Client: The target is a putative AraC-family regulatory protein from Robiginitalea, possibly just one domain of it. How does the starting design, an 86-residue minibinder, sit on it?

Target: MTGKGKANSDLVRVFKQHLEQQFPVDGDHAPVQLRKPSDFARVLQVHVNHLNRALTAVTGKTTTEVLNERFVLEAKRLLWETDWKIANISWSLGFREANNFSAFFKRHTGVPPTVFRDRQKKAK

Starting design: GVEEIAREYFEEVREEKERKGEKNPDRITGYEFFEFLRYLKEEKGISVTKAQYRALFEIMQKADPETNSLPAEEAVRKFMEVFRKQ

Consultant: All structures and outcomes here come from computer prediction, not measurement. The binder mainly uses its second and third helices. On helix 2, Tyr31 rests against the target's Trp91, Phe95 and Arg96. On helix 3, Tyr53 and Arg54 meet the target loop from Gly27 to Pro31, while Phe57, Met60 and Gln61 lie along the target's stretch from Asp83 to Trp91. This design is the first template, and any mutant that improves on the template replaces it.

Client: Take R54T/F57Y/P65W. Binder Arg54 forms a salt bridge with target Asp28, Phe57 lies against the target's Gly27, Trp84 and Asn88, and Pro65 grazes its Lys85.

Consultant: The mutant is computed to be strongly unfavorable, with no reliable placement on the target. Threonine cannot keep the salt bridge, and tyrosine's hydroxyl may crowd a close fit, but the effects cannot be separated.

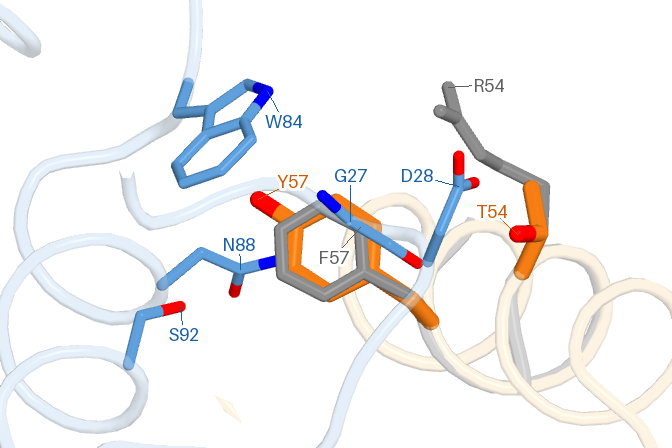
F57Y and R54T overlaid on the template's pose near target Gly27, Asp28, Trp84 and Asn88, with old side chains gray, new ones orange and target residues blue. These views use one predicted model apiece and draw its polar contacts as dashes; some don't hold up in repeat predictions, and the text doesn't count them.

Client: What about F57W/D64G/N68D? Besides changing Phe57, it alters Asp64, which brushes target Lys85, and Asn68, which hydrogen-bonds to that lysine and touches the target's Ala87 and Trp91.

Consultant: This is also computed to be very unfavorable, and the binding mode becomes uncertain. Tryptophan may be too large for the site, or glycine may loosen the binder's loop. No individual edit can be blamed.

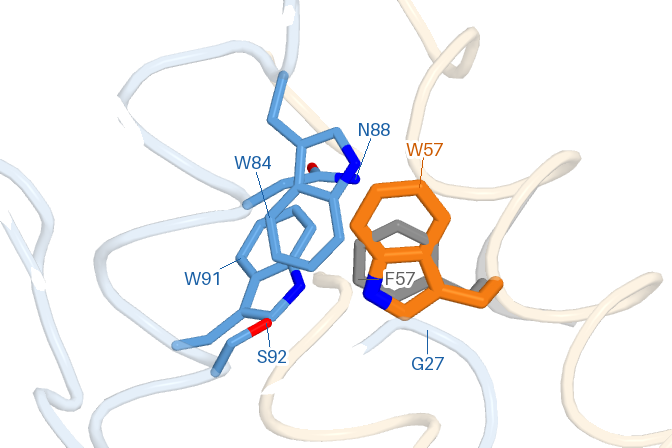
F57W beside target Gly27, Trp84, Asn88 and Trp91.

Client: E43K reverses a charge on helix 2, where Glu43 has no lasting contact with the target.

Consultant: It is computed to be about neutral. Lysine stays clear of the target too, which probably explains why either charge is tolerated. The template is unchanged.

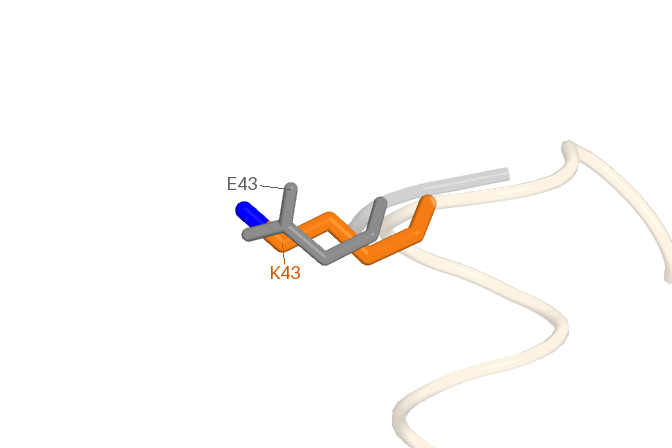
E43K, with no target residue close enough to draw.

Client: And A51S? Ala51 is on helix 3 but does not engage the target.

Consultant: The computed effect is again negligible, so alanine stays. Serine's small hydroxyl finds no partner on the target.

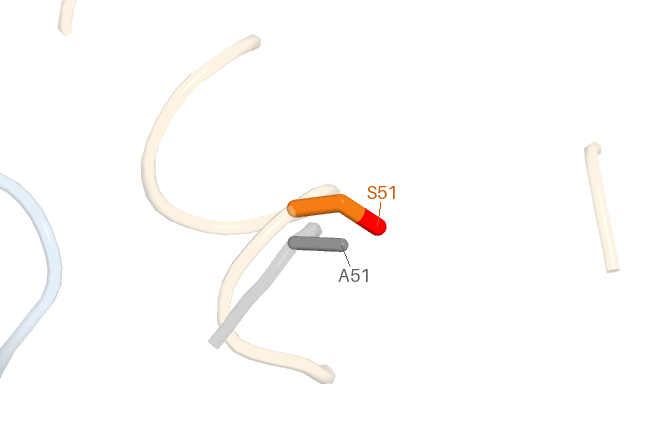
A51S, with no target residue in range.

Client: How does K50N/R54Q/A63D fare? Lys50 skims target Asp28, Arg54 pairs with it, and Ala63's backbone hydrogen-bonds to target Lys85.

Consultant: It is computed to be highly unfavorable, without a dependable pose. Removing both positive charges beside Asp28 is a plausible cause, though aspartate at 63 could also disturb the binder's loop.

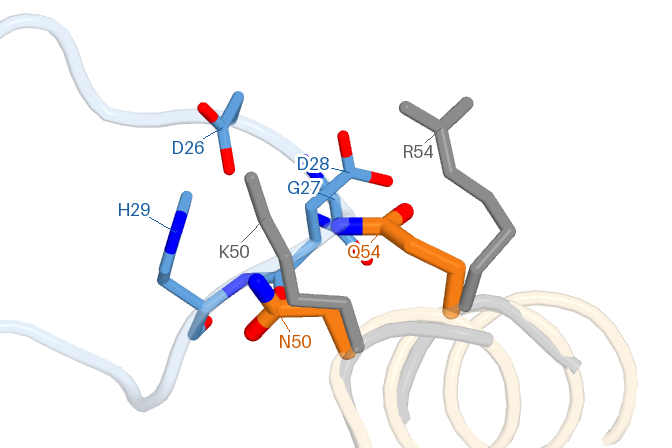
R54Q and K50N overlaid on the template's pose near target Asp26, Gly27, Asp28 and His29.

Client: E22W/Y31W/R54Y puts in large aromatic rings. Glu22 pairs with target Arg96, Tyr31 sits against the target's Trp91, Phe95 and Arg96, and Arg54 pairs with its Asp28.

Consultant: The combination is computed to be severely unfavorable, and no convincing complex forms. Neutral rings cannot replace salt bridges, and tryptophan may not fit where tyrosine does. Any of these could be responsible.

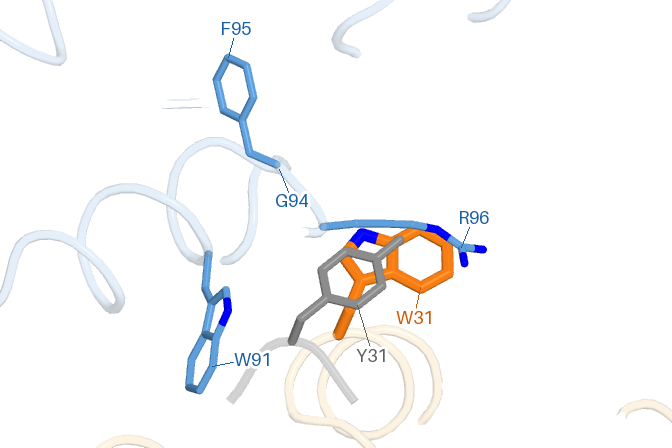
Y31W beside target Trp91, Phe95 and Arg96.

Client: What does K50I do by itself, given that Lys50 only skims target Asp28?

Consultant: It is computed to be unfavorable, and the binder's placement becomes doubtful. Even with little direct contact, a positive charge may help near an aspartate, whereas isoleucine offers that polar loop only a greasy surface.

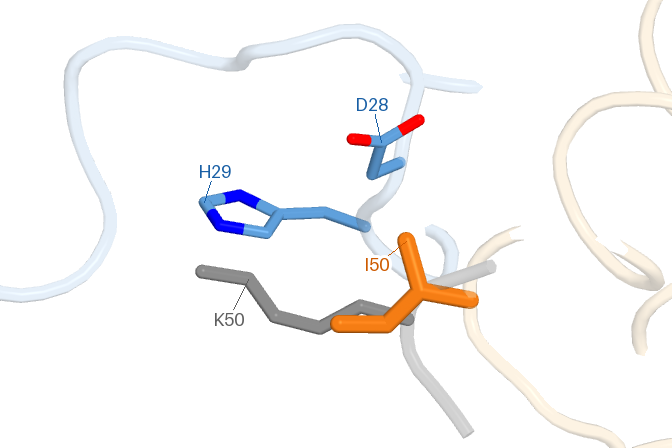
K50I near target Asp28 and His29.

Client: L56F enlarges a helix 3 residue that has no steady contact with the target.

Consultant: This edit is computed to be favorable, and the mutant becomes the template. Phe56 does not engage the target either, and binder Asn68 loses its contact with target Trp91, so the contacts do not explain the gain. The ring may improve packing within the binder.

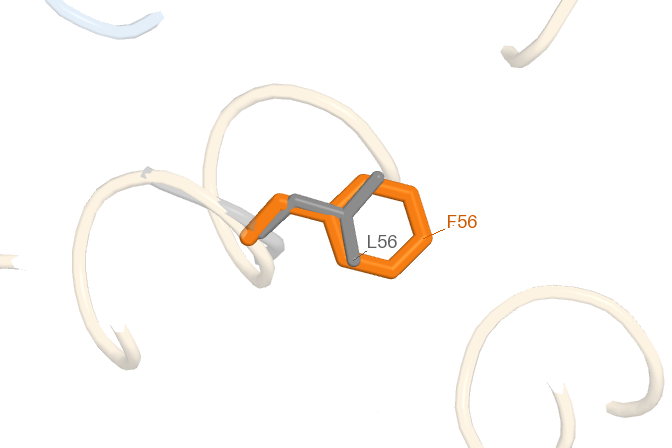
L56F, with no target residue near enough to show.

Client: On that template, consider Y31R/Y53R/Q61D. Tyr31 covers the patch around target Trp91, and Tyr53 lies on the target's Asp28, His29 and Ala30. Gln61 hydrogen-bonds to the target's Asn88 and to the backbone of its Asp83 and Lys85.

Consultant: That set is computed to be strongly unfavorable, leaving no trustworthy pose. Arginine at 31 would face target Arg96, and aspartate is shorter than glutamine and lacks its hydrogen-bond donor. With Tyr53's ring also gone, the loss cannot be apportioned.

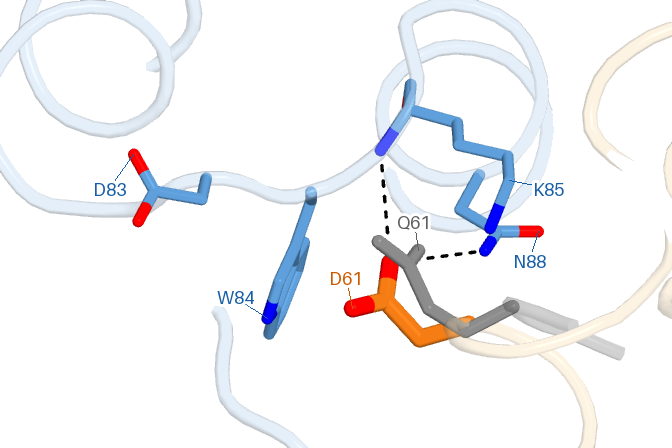
Q61D beside target Asp83, Trp84, Lys85 and Asn88.

Client: M60G removes a side chain that now only lightly touches the target's Lys85, Asn88 and Trp91.

Consultant: It is computed to be unfavorable. Gly60 no longer reaches Trp91, and neighboring binder Gln61 loses its hydrogen bond to the Asp83 backbone and its own backbone bond to Lys85. Methionine probably fills space here, while glycine may also weaken the helix.

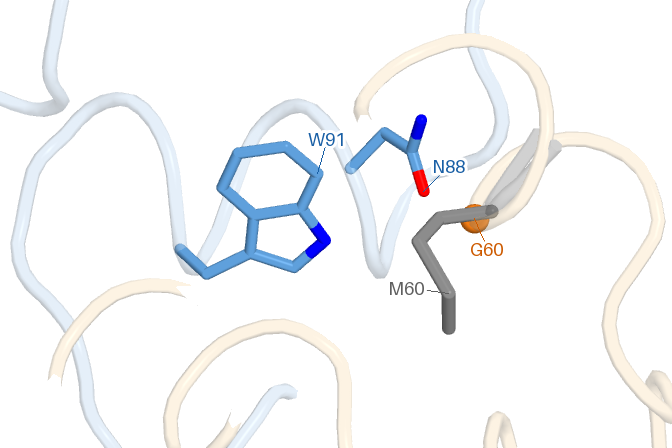
M60G near target Asn88 and Trp91.

Client: What about Y31L/K50R/N68S? Tyr31 sits on the target's Trp91 patch, Lys50 now lies against its Asp28 and His29, and Asn68 bonds to its Lys85 and touches Ala87.

Consultant: The mutant is computed to be very unfavorable, with no settled docking. Arginine preserves the charge at 50, so I suspect the lost ring at 31 or the shorter reach at 68, but neither is isolated.

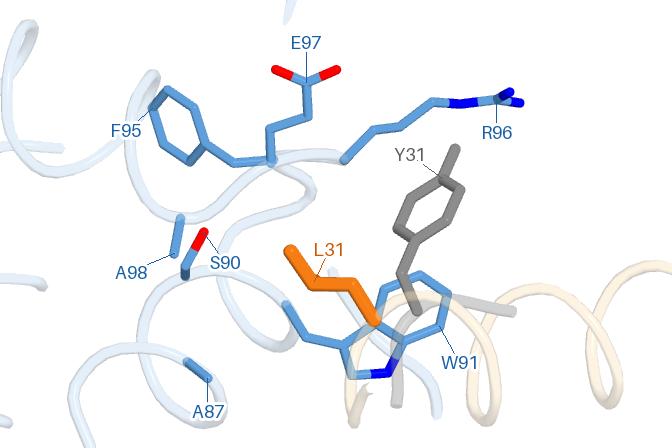
Y31L beside target Trp91, Phe95 and Arg96.

Client: M60D puts an acid in place of the methionine that brushes target Lys85, Asn88 and Trp91.

Consultant: This edit is computed to be strongly unfavorable, and no clear pose survives. Despite the nearby lysine, a carboxylate may be costly to shield from water beside Trp91. Together with the glycine result, this suggests that the position suits a sizeable nonpolar side chain.

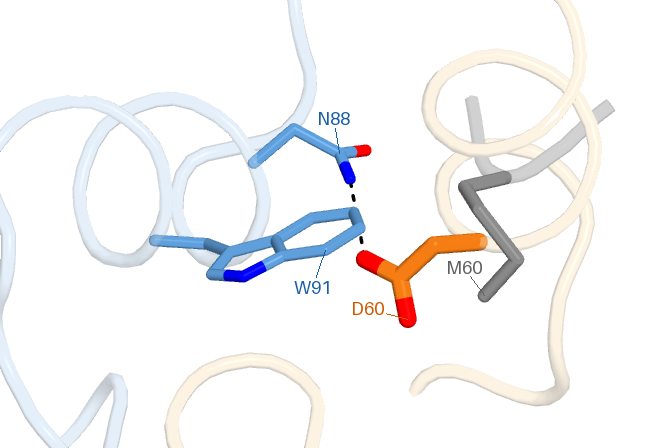
M60D near target Asn88 and Trp91.

Client: And A63R? Ala63 holds target Lys85 through a backbone hydrogen bond.

Consultant: It is computed to be highly unfavorable, and the complex is no longer well defined. Arginine has the same backbone groups, but its bulk and positive charge beside Lys85 probably prevent the close approach that bond needs.

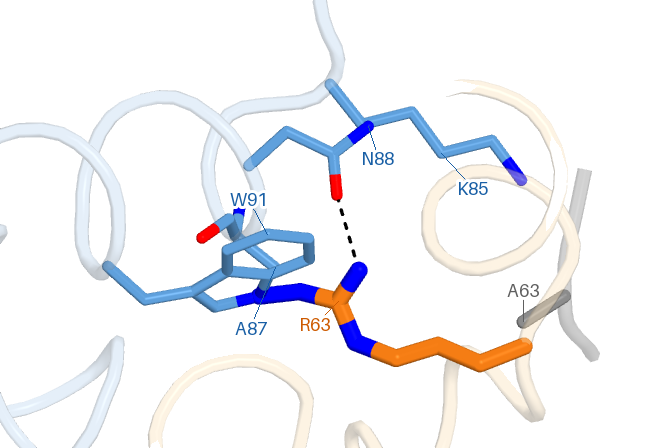
A63R near target Lys85, Ala87, Asn88 and Trp91.

Client: Y53S trims the ring lying across the target's Asp28, His29 and Ala30.

Consultant: The change is computed to be unfavorable. Ser53 reaches only Asp28, and binder Lys50 loses its contact with that residue. The broad ring seems to cover the loop in a way serine cannot.

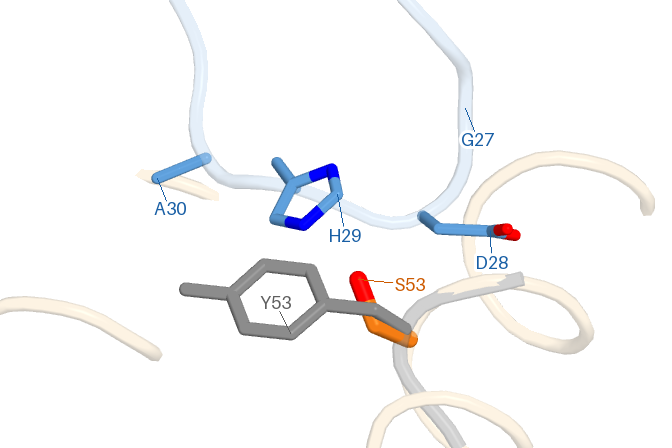
Y53S beside target Gly27, Asp28, His29 and Ala30.

Client: I5L swaps isomers on helix 1, where Ile5 does not engage the target.

Consultant: It is computed to be favorable, and Leu5 joins Phe56 in the template. It makes no steady target contact, so the interface offers no explanation. Leucine generally suits helices better than beta-branched isoleucine, which may help the fold.

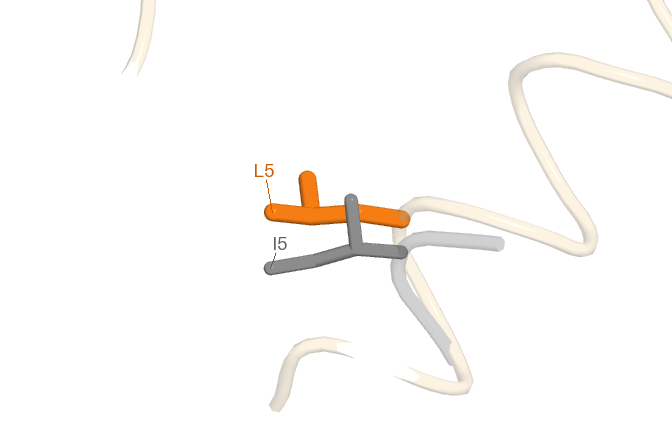
I5L, with no target residue close enough to draw.

Client: How about G30L/R38W/D64S? Gly30 grazes target Trp91, Arg38 leans on target Gln33, and Asp64 brushes target Lys85.

Consultant: The mutant is computed to be severely unfavorable, with no credible placement. Leucine or tryptophan may crowd the interface, and serine removes a negative charge near Lys85. These possibilities remain entangled.

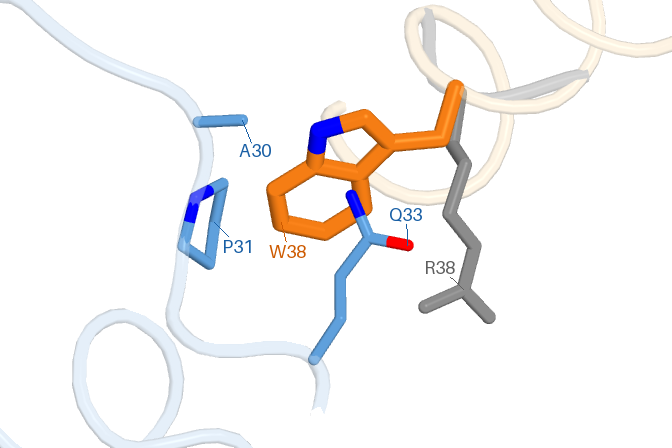
R38W overlaid on the template's pose near target Ala30, Pro31 and Gln33.

Client: E32K reverses the charge of a glutamate that forms a salt bridge with target Arg96.

Consultant: That is computed to be strongly unfavorable. Lys32 ends up close to Arg96, probably turning attraction into repulsion. The same swap is neutral at position 43, away from the target, so location appears decisive.

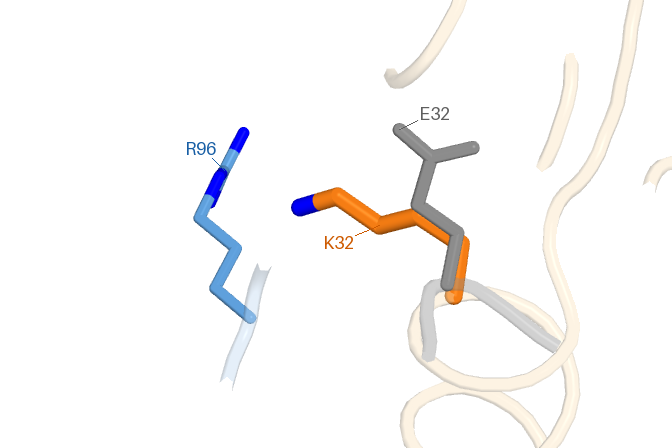
E32K beside target Arg96.

Client: Consider E12R/F34S/N68D. Glu12 has no steady target contact, Phe34 touches the target's Pro31 and Trp91, and Asn68 hydrogen-bonds to its Lys85 and touches Ala87.

Consultant: The combination is computed to be favorable, and all three edits enter the template. Asp68 forms a salt bridge with Lys85, Ser34 still touches Pro31 and Trp91, and Arg12 stays off the target. The backbones of binder Phe57 and Met60 gain hydrogen bonds to target Asn88 and Lys85 respectively, and Met60 settles against Trp91. Binder Gln61 gives up its Asn88 bond and its own backbone bond to Lys85.

The salt bridge is an appealing explanation, but no edit is isolated. N68D also appears in the unfavorable F57W/D64G/N68D, so it guarantees nothing.

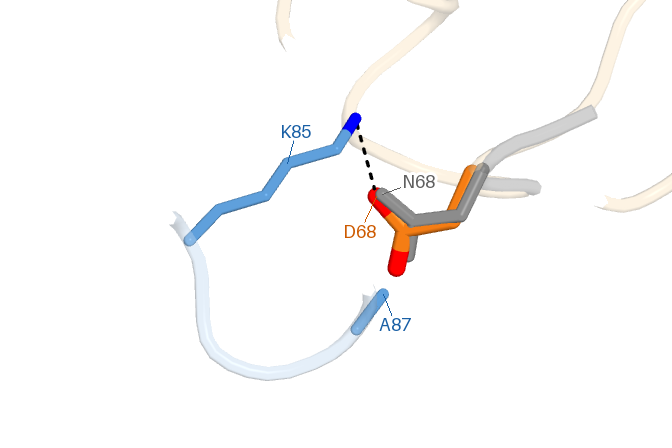
N68D beside target Lys85 and Ala87.

Client: What happens with Y31K alone? Tyr31 still rests on the target's Trp91, Phe95 and Arg96.

Consultant: It is computed to be very unfavorable, with no reliable pose. Lysine removes the ring and brings positive charge toward Arg96. Mutants carrying tryptophan, arginine or leucine here also fare badly, alongside other edits, which is consistent with a site suited to tyrosine's size and shape.

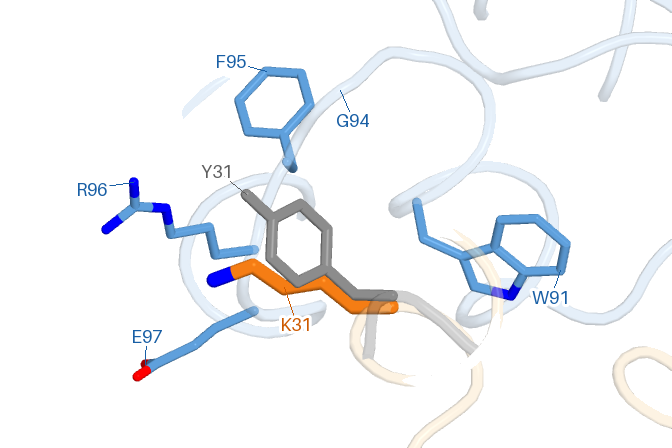
Y31K overlaid on the template's pose near target Trp91, Phe95 and Arg96.

Client: Which design is best overall?

Consultant: The one carrying I5L/E12R/F34S/L56F/N68D. It is computed to be far more favorable than the start, and its interface is predicted with confidence.

Final design: GVEELAREYFERVREEKERKGEKNPDRITGYEFSEFLRYLKEEKGISVTKAQYRAFFEIMQKADPETDSLPAEEAVRKFMEVFRKQ

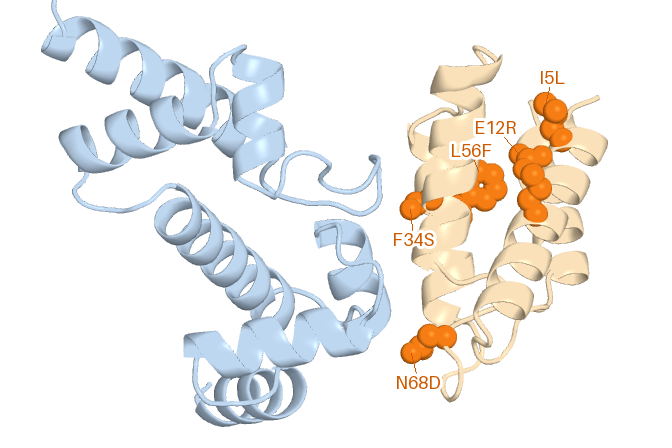
The whole final complex, with the target pale blue, the binder pale orange and side chains that differ from the start as orange spheres.

Client: So what does this target want from a binder?

Consultant: The predictions favor tyrosine at binder position 31, against the target's Trp91, Phe95 and Arg96, and at 53, across its Gly27 to Ala30 loop. Beside that acidic loop they favor Lys50 and probably Arg54, which pairs with target Asp28.

Along the target's Asp83 to Trp91 stretch, they favor nonpolar Met60 and small Ala63, whose backbones bond to Lys85. Phe57 against target Trp84 and Asn88, Gln61 bonding to the target backbone, and Asp68 pairing with Lys85 complete the modelled interface, though none is changed alone. Serine suffices at 34 in this setting. Off the interface, Leu5 and Phe56 are predicted to help, perhaps by supporting the fold.

The predictions argue against positive charge at binder positions 31 and 32, near target Arg96, or at 63, near target Lys85. They also disfavor shrinking Tyr53, replacing Lys50 with a hydrophobic residue like isoleucine, and putting glycine or an acid at 60.